# Side-chain changes in a nanobody against IraP

The target is the anti-adapter protein IraP from Enterobacterales: MLKPSVEASTEEKQLYGIKKAVIGLIEFVTTSLEQLGVDKLNEIVDPSLDELEVIIIELDKEASNYDDLNLRQALLLSRILISDIRQKNPEICAEGSRMLRRAQIL

The starting nanobody, numbered sequentially like the target, is: QVQLVESGGGLVQAGDSLRLSCAASGRTSLIGEMGWFRQAPGKERERVASIESIGGSTDYADSVKGRFTISRDNAKRTLYLQMNTLKPEDTAVYYCAAETYIFQDYWGQGTQVTVSS

Predicted structure:
């Protein structure tokens, strides 16, 4: 059995890649929300909210191959935040953003 | 699962401009980064430019900074490389590449760019 920190297996490397993608997505969304607000984020972001949701869904499908509850929760919270941004409710979005920034993905 | 098809290569004169296109199809949502690489005869393949899917961060080789611009059109799922002020040393086969968040790599077949003096 290989030590986890010495040489990562293909499965461990792929899980790490998924985690890094989710962290990057969270940083992009929460930073964009802070800088642009809900109105502008709905209109002028690349990737768009629709594209980000597809990415989240596809990442969640990949994550389902692993038993990592924190990752799955972060993906769920990310989808909820996207929905809250579409509804243009800044107080709920601020709470969702705070919860996501505290997610323990790694 | 991802197919990449380059176009736009050809023979041009030094100082000319040329735009390469790369059409992406298939399951593209997990692509985290796309880029252009080139390989001249007898040389190793080198990265020319790259762009991240989220945030759009770009990176360029020193030899092309200020002359080449990478961009993309999400609606068309197309990656571009605008090459201005072409030099004979830019002559190479140019490859479009994509890497997914789970480190799957996809490559196009390449398109020849030849810059004559």
């Amino acid at each position: 059995m290989l030590k986890p920190s010495v040489e990562a297996s293909t499965e461990e490397k792929q899980l790490y890649g998924i985690k890094k993608a989710v962290i990057g997505l969270i940083e992009f969304v929460t930073t964009s929300l802070e800088q642009l607000g809900v109105d502008k984020l709905n209109e002028i972001v690349d990737p768009s909210l629709d594209e980000l949701e597809v990415i989240i869904i596809e990442l969640d499908k990949e994550a389902s191959n692993y038993d990592d509850l924190n990752l799955r929760q972060a993906l769920l919270l990310s989808r909820i935040l996207i929905s809250d941004i579409r509804q243009k409710n800044p107080e709920i979005c601020a709470e969702g953003s705070r919860m996501l920034r505290r997610a323990q993905i790694l | 699962q991802v197919q990449l098809v380059e176009s736009g290569g050809g023979l041009v004169q030094a100082g000319d401009s040329l735009r390469l296109s790369c059409a992406a199809s298939g399951r593209t949502s997990l692509i985290g980064e796309m880029g252009w690489f080139r390989q001249a005869p007898g040389k190793e393949r080198e990265r020319v430019a790259s762009i991240e899917s989220i945030g759009g961060s770009t990176d360029y080789a020193d030899s092309v900074k200020g002359r080449f611009t990478i961009s993309r059109d999400n609606a068309k799922r197309t990656l571009y490389l605008q090459m201005n002020t072409l030099k004979p040393e830019d002559t190479a086969v140019y490859y479009c590449a994509a890497e997914t968040y789970i480190f799957q790599d996809y490559w196009g077949q390449g398109t020849q760019v030849t810059v004559s003096s």

All structures and binding effects here, however plausible, are computed predictions and have not been measured.

## Candidate 1: F103→G

The binder's F103, in CDR3, rests against target K13 and G17. With glycine there, the candidate scores above the starting design and becomes the parent sequence. G103 only grazes target S9, but its neighbour I102 gains contact with target E62. Removing the ring may let the loop settle differently.

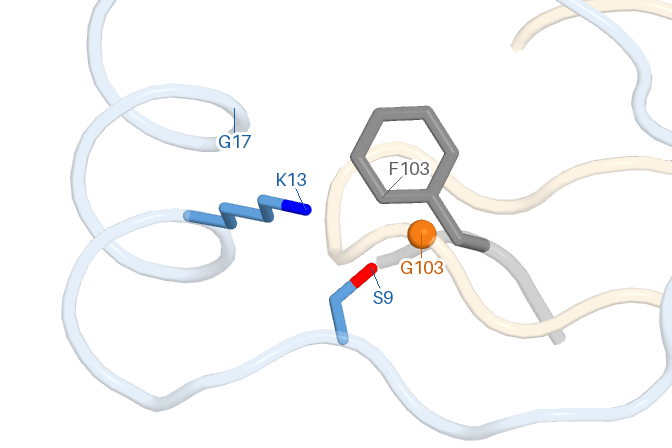
F103→G near target S9, K13 and G17, with the old side chain in gray, the new one in orange and target residues in blue. In every panel, a dashed line is a polar contact in that particular model; the text follows the consensus of the predictions, so the two can differ.

## Candidate 2: L30→V and A98→G

In the binder, L30 of CDR1 lies against target E58, L59 and E62, while A98 of CDR3 brushes target L2. The pair is expected to hurt greatly, and the parent sequence stays. No reliable binding geometry emerges. Valine may be too short to reach across leucine's patch, or glycine may loosen the base of CDR3.

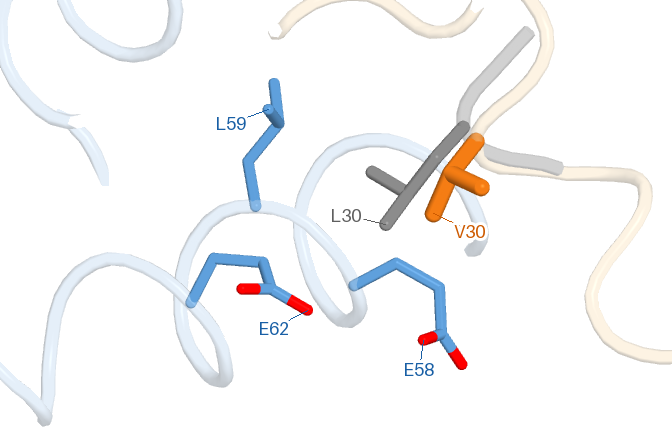
L30→V beside target E58, L59 and E62.

## Candidate 3: G103→F and Q104→L

Both changes fall in CDR3, where G103 skims target S9 and Q104 makes no lasting contact. This candidate is far inferior by the score and is dropped. F103 returns to target K13 and G17, L104 finds no partner, and binder S29 settles against target E58. Binder I102 loses target E62, reversing the earlier gain. That probably explains part of the loss, though L104 may add to it.

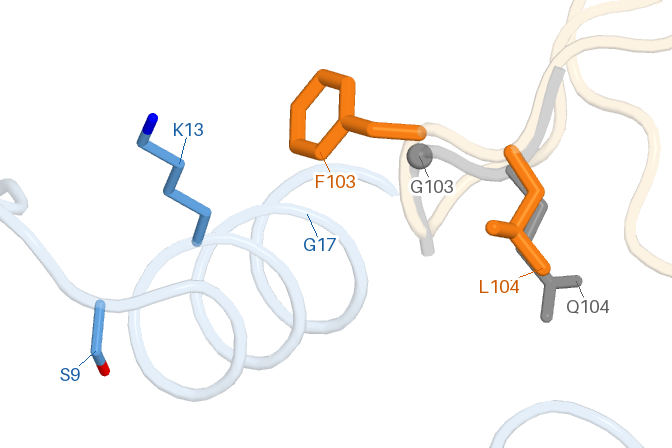
G103→F and Q104→L, with target S9, K13 and G17.

## Candidate 4: G35→P and Y101→R

The binder's G35, in CDR1, lightly touches target L2, and Y101, in CDR3, sits on target A21 and L59. The candidate scores far below the parent sequence and is discarded. P35 has no consistent contact, and R101 keeps both of tyrosine's partners. However, the nanobody shifts, and its I54 trades target L25 for P47. A charge on this nonpolar patch may be costly, or proline may distort the strand it occupies.

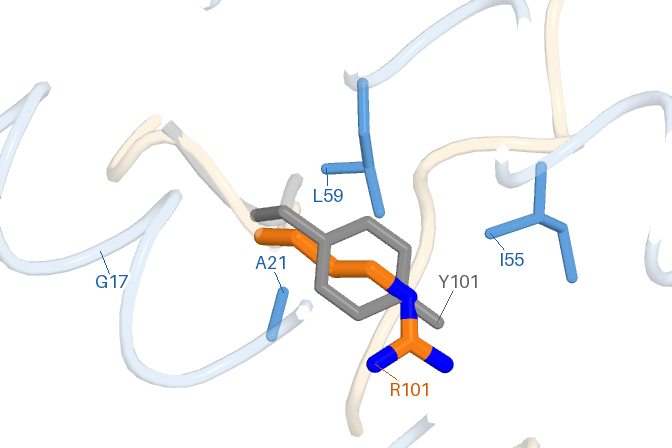
Y101→R among target G17, A21, I55 and L59.

## Candidate 5: S53→G

S53, in the binder's CDR2, makes only glancing contact with target P47. Glycine here is expected to hurt, so serine stays. G53 grazes P47 just as lightly, leaving the result unexplained by contacts. Extra flexibility beside binder I54 is one possible cost.

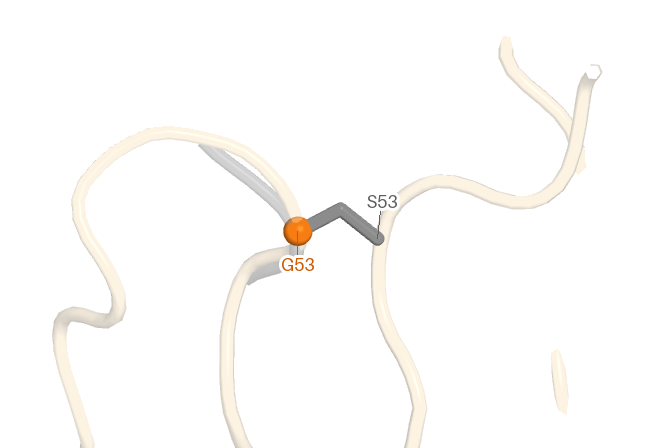
S53→G, with no target residue close enough to be drawn.

## Candidate 6: G35→N and Y101→F

These changes again replace binder G35, which brushes target L2, and Y101, which covers target A21 and L59. The candidate scores about level with the parent sequence, which is retained. N35 holds no contact, while F101 keeps A21 and L59 and adds target I55. The tyrosine hydroxyl appears dispensable on this nonpolar surface, unless the two changes offset each other.

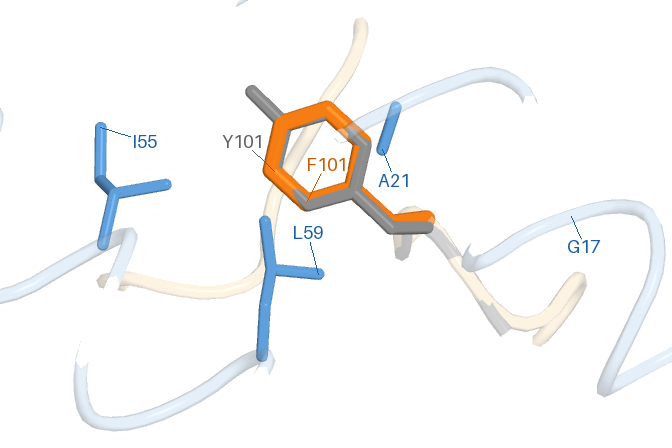
Y101→F among target G17, A21, I55 and L59.

## Candidate 7: S29→A and I102→L

The binder's S29, in CDR1, skims target V54, I55 and E58, and I102, in CDR3, leans on target I18 and E62. The candidate is superior by the score, and both changes enter the parent sequence. A29 sits against E58, while L102 keeps I18 and E62 and also reaches target Q14. Binder R27 gains a salt bridge to E62. Alanine may suit the largely nonpolar helix face, and leucine's shape may fit its site more closely, but their contributions cannot be separated.

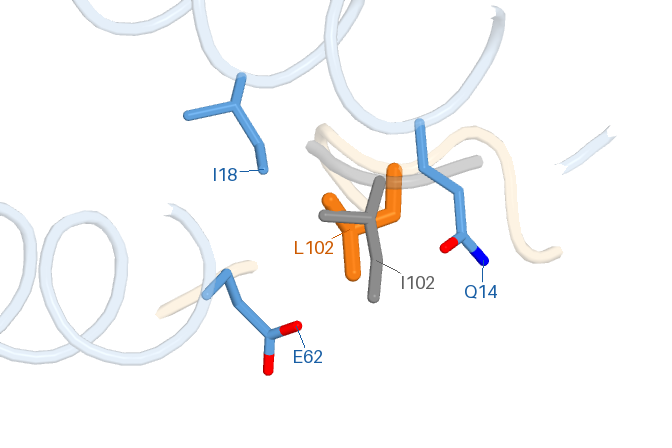
I102→L beside target Q14, I18 and E62.

## Candidate 8: L30→I and L102→Y

Binder L30 contacts target E58, L59 and E62, and binder L102 contacts target Q14, I18 and E62. Changing both puts the candidate far below the parent sequence, so the leucines stay. The complex can no longer be modelled with confidence. Isoleucine, like the earlier valine, branches next to the backbone and may fit poorly at 30, while tyrosine may crowd the site at 102. Either could be responsible.

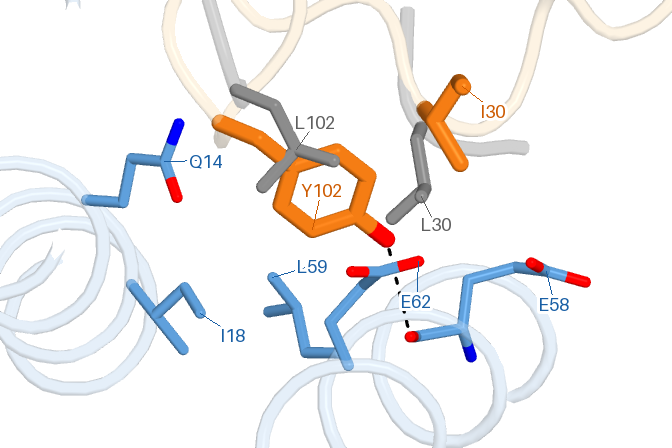
L102→Y and L30→I, with target Q14, I18, E58, L59 and E62.

## Candidate 9: E99→K

E99, in the binder's CDR3, has no regular partner on the target. Reversing its charge is expected to make little difference, and the parent sequence keeps glutamate. K99 also stays out of contact, which probably explains why its charge matters so little.

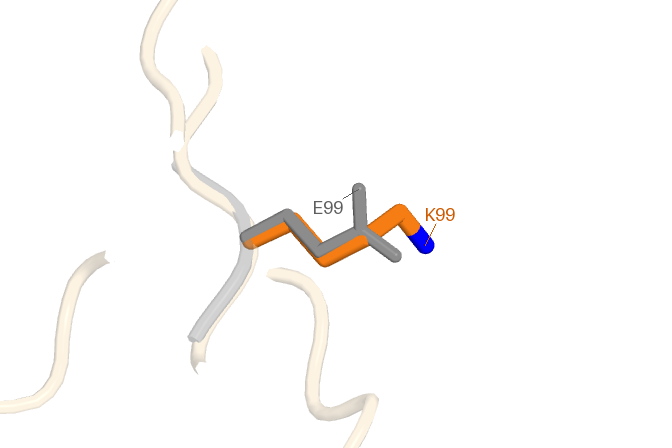
E99→K, with no target residue near enough to be shown.

## Candidate 10: G55→T and G103→Y

The binder's G55, in CDR2, brushes target F28 and P47, while G103 by now has no stable contact. Together the changes are expected to help, and both are carried forward. T55 has no consistent partner, but Y103 lies over target K13 and G17. Binder A29 extends to target V54 and I55, and binder I54 gives up I55.

A glycine in a helix leaves room for a flat ring, and lysine's long stem offers more surface alongside. Yet phenylalanine touches the same residues and scores below glycine in the starting sequence. The hydroxyl, the neighbouring L102 or T55 could each account for the difference.

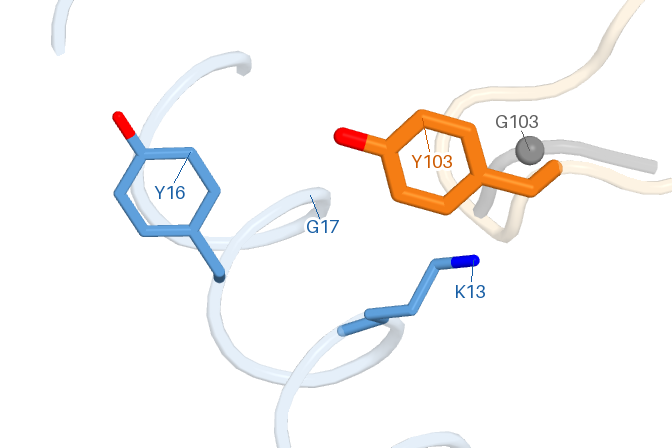
G103→Y against target K13, Y16 and G17.

## Candidate 11: S53→R and Y103→R

Binder S53 grazes target P47, and binder Y103 covers target K13 and G17. By the score, the double arginine candidate is far inferior, and it is set aside. R53 forms a salt bridge with target E51 and rests on I55, but R103 only skims target M1, K13, Y16 and G17.

Elsewhere, binder I54 regains target I55 and framework N74 hydrogen-bonds to E51. Binder R27 loses its bridge to target E58, and A29 loses V54 and I55. The new contacts apparently fail to repay the losses in CDR1 and CDR3, where arginine also brings positive charge close to K13.

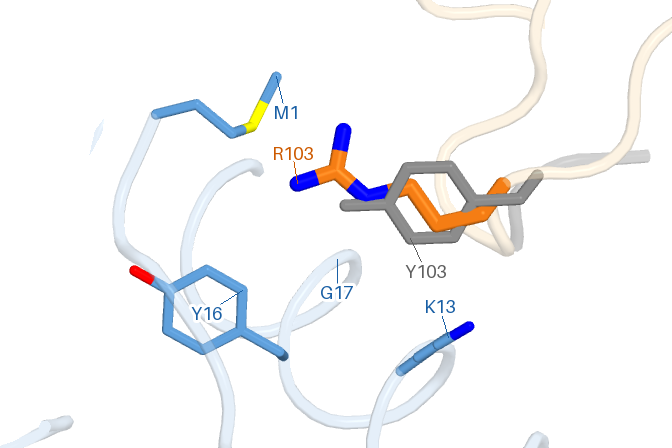
Y103→R near target M1, K13, Y16 and G17.

## Candidate 12: L102→F and Y103→F

In CDR3, L102 meets target Q14, I18 and E62, and Y103 meets target K13 and G17. Two phenylalanines are expected to hurt severely, so the parent sequence stands. The prediction settles on no dependable arrangement. As in candidate 8, a ring at 102 may be too bulky, though losing the hydroxyl at 103 could also matter.

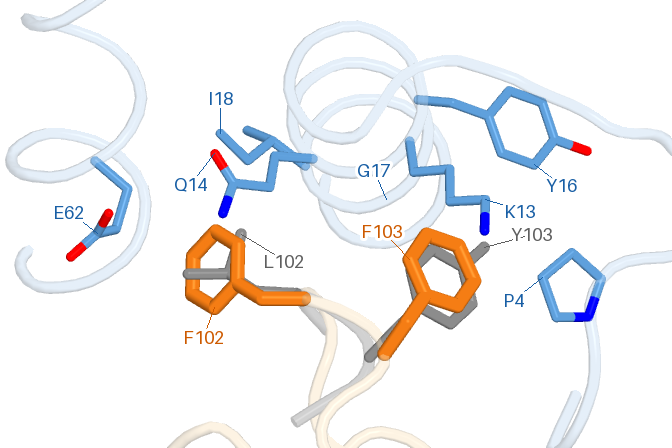
L102→F and Y103→F, with target residues including K13, Q14, G17, I18 and E62.

## Candidate 13: R27→H and A29→V

In CDR1, R27 forms salt bridges with target E58 and E62, and A29 nestles against target V54, I55 and E58. This candidate scores far below the parent sequence and is not kept. V29 preserves alanine's contacts, whereas H27 merely brushes E58. Histidine is shorter and mostly uncharged, so the lost bridges are the likelier cause, although crowding by valine cannot be excluded.

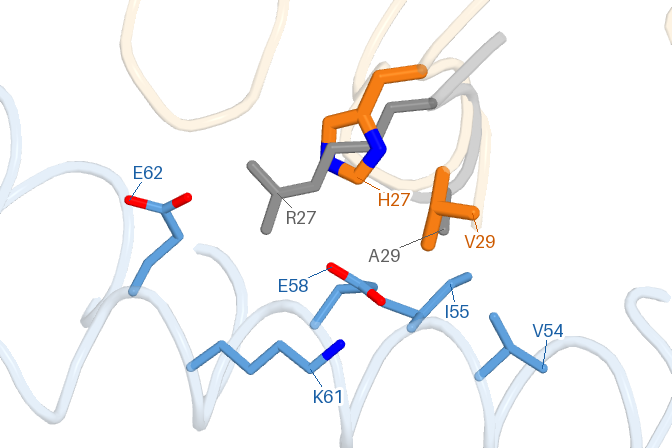
A29→V and R27→H beside target V54, I55, E58, K61 and E62.

## Candidate 14: I54→N and Y103→S

The binder's I54, in CDR2, sits against target L25 and F28, while Y103 lies on target K13 and G17. The result is much inferior by the score, and neither change is adopted. No trustworthy complex is predicted. Asparagine is a poor match for two hydrophobic partners, and serine removes the ring. Since earlier parent sequences manage with glycine at 103, position 54 is the stronger suspect.

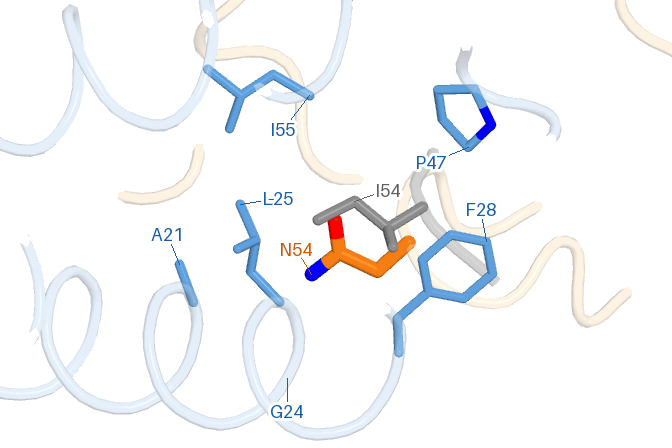
I54→N laid onto the parent sequence's pose, near target residues including L25, F28, P47 and I55.

## Candidate 15: L102→E

Here the only change is at binder L102, which contacts target Q14, I18 and E62. Glutamate is expected to hurt greatly, and leucine remains. The nanobody's placement becomes uncertain. A carboxylate would be partly buried against I18 and repelled by E62, which plausibly explains the size of the loss.

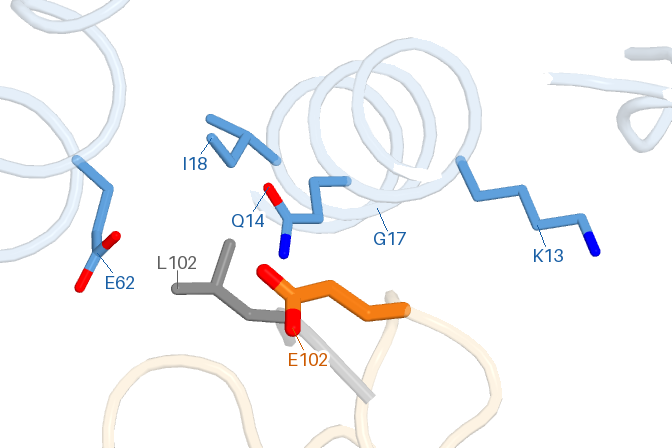
L102→E among target K13, Q14, G17, I18 and E62.

## Candidate 16: S53→H and L102→Q

Binder S53 lightly touches target P47, and binder L102 spans target Q14, I18 and E62. The candidate falls far below the parent sequence by the score and goes no further. H53 grazes target P47 and I55. Q102 keeps all of leucine's partners and adds a hydrogen bond to E62, while binder A29 loses target V54 and I55. The bond may not offset placing a polar group against I18. Alternatively, a large residue at 53 may displace CDR1, since A29 loses the same contacts with R53.

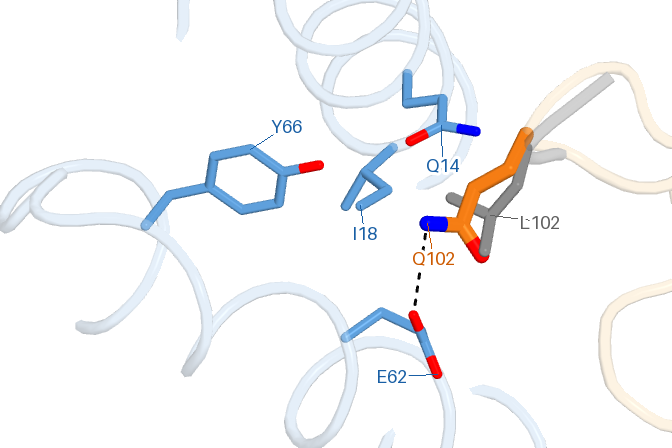
L102→Q beside target Q14, I18, E62 and Y66.

## Candidate 17: I54→K

This change replaces the binder's I54, which rests on target L25 and F28. Lysine scores far below isoleucine, so the parent sequence is unchanged. The model yields no credible docking. With nothing else altered, the loss traces to position 54, where a charged side chain probably cannot replace a compact hydrophobic one.

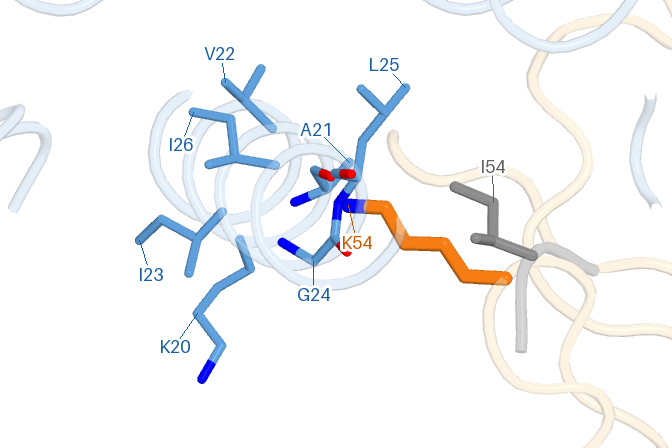
I54→K laid onto the parent sequence's pose, near target residues including A21, G24 and L25.

## The resulting design

Candidate 10 is the best overall. It differs from the start by S29→A, G55→T, I102→L and F103→Y, scores far above it, and has a confidently predicted interface.

Its sequence is: QVQLVESGGGLVQAGDSLRLSCAASGRTALIGEMGWFRQAPGKERERVASIESITGSTDYADSVKGRFTISRDNAKRTLYLQMNTLKPEDTAVYYCAAETYLYQDYWGQGTQVTVSS

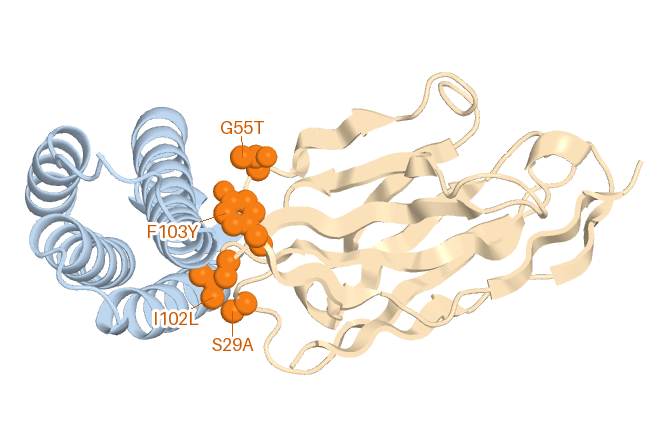
The whole final complex, with the target in pale blue, the binder in pale orange and side chains that differ from the start as orange spheres.

## What the predictions favor against IraP

The predictions favor nonpolar side chains along the target's helices, with a positive charge facing the acidic pair. The clearest evidence, from single changes, supports binder I54 against target L25 and F28, and binder L102 against target Q14, I18 and E62. Both positions appear to need a medium-sized aliphatic residue, and lysine at 54 or glutamate at 102 is heavily penalized. Polar replacements at either position, and rings at 102, also score poorly, though only in paired changes.

In CDR1, paired changes point to R27 for salt bridges with target E58 and E62, a small A29 against target V54, I55 and E58, and L30 over target E58, L59 and E62. In CDR3, either tyrosine or phenylalanine at 101 appears to suit target A21. Tyrosine at 103, adopted together with T55, covers target K13 and G17, although a ring there is not always beneficial. Framework N74 hydrogen-bonds to target D46 but is never varied.

Serine remains preferred at binder position 53, while position 99 tolerates either charge. Arginine at 101 or 103 and proline at 35 appear only in poorly scoring pairs and warrant caution. The predictions also discourage trading established contacts for a new salt bridge or hydrogen bond, since candidates that make this exchange score far below their parent sequence.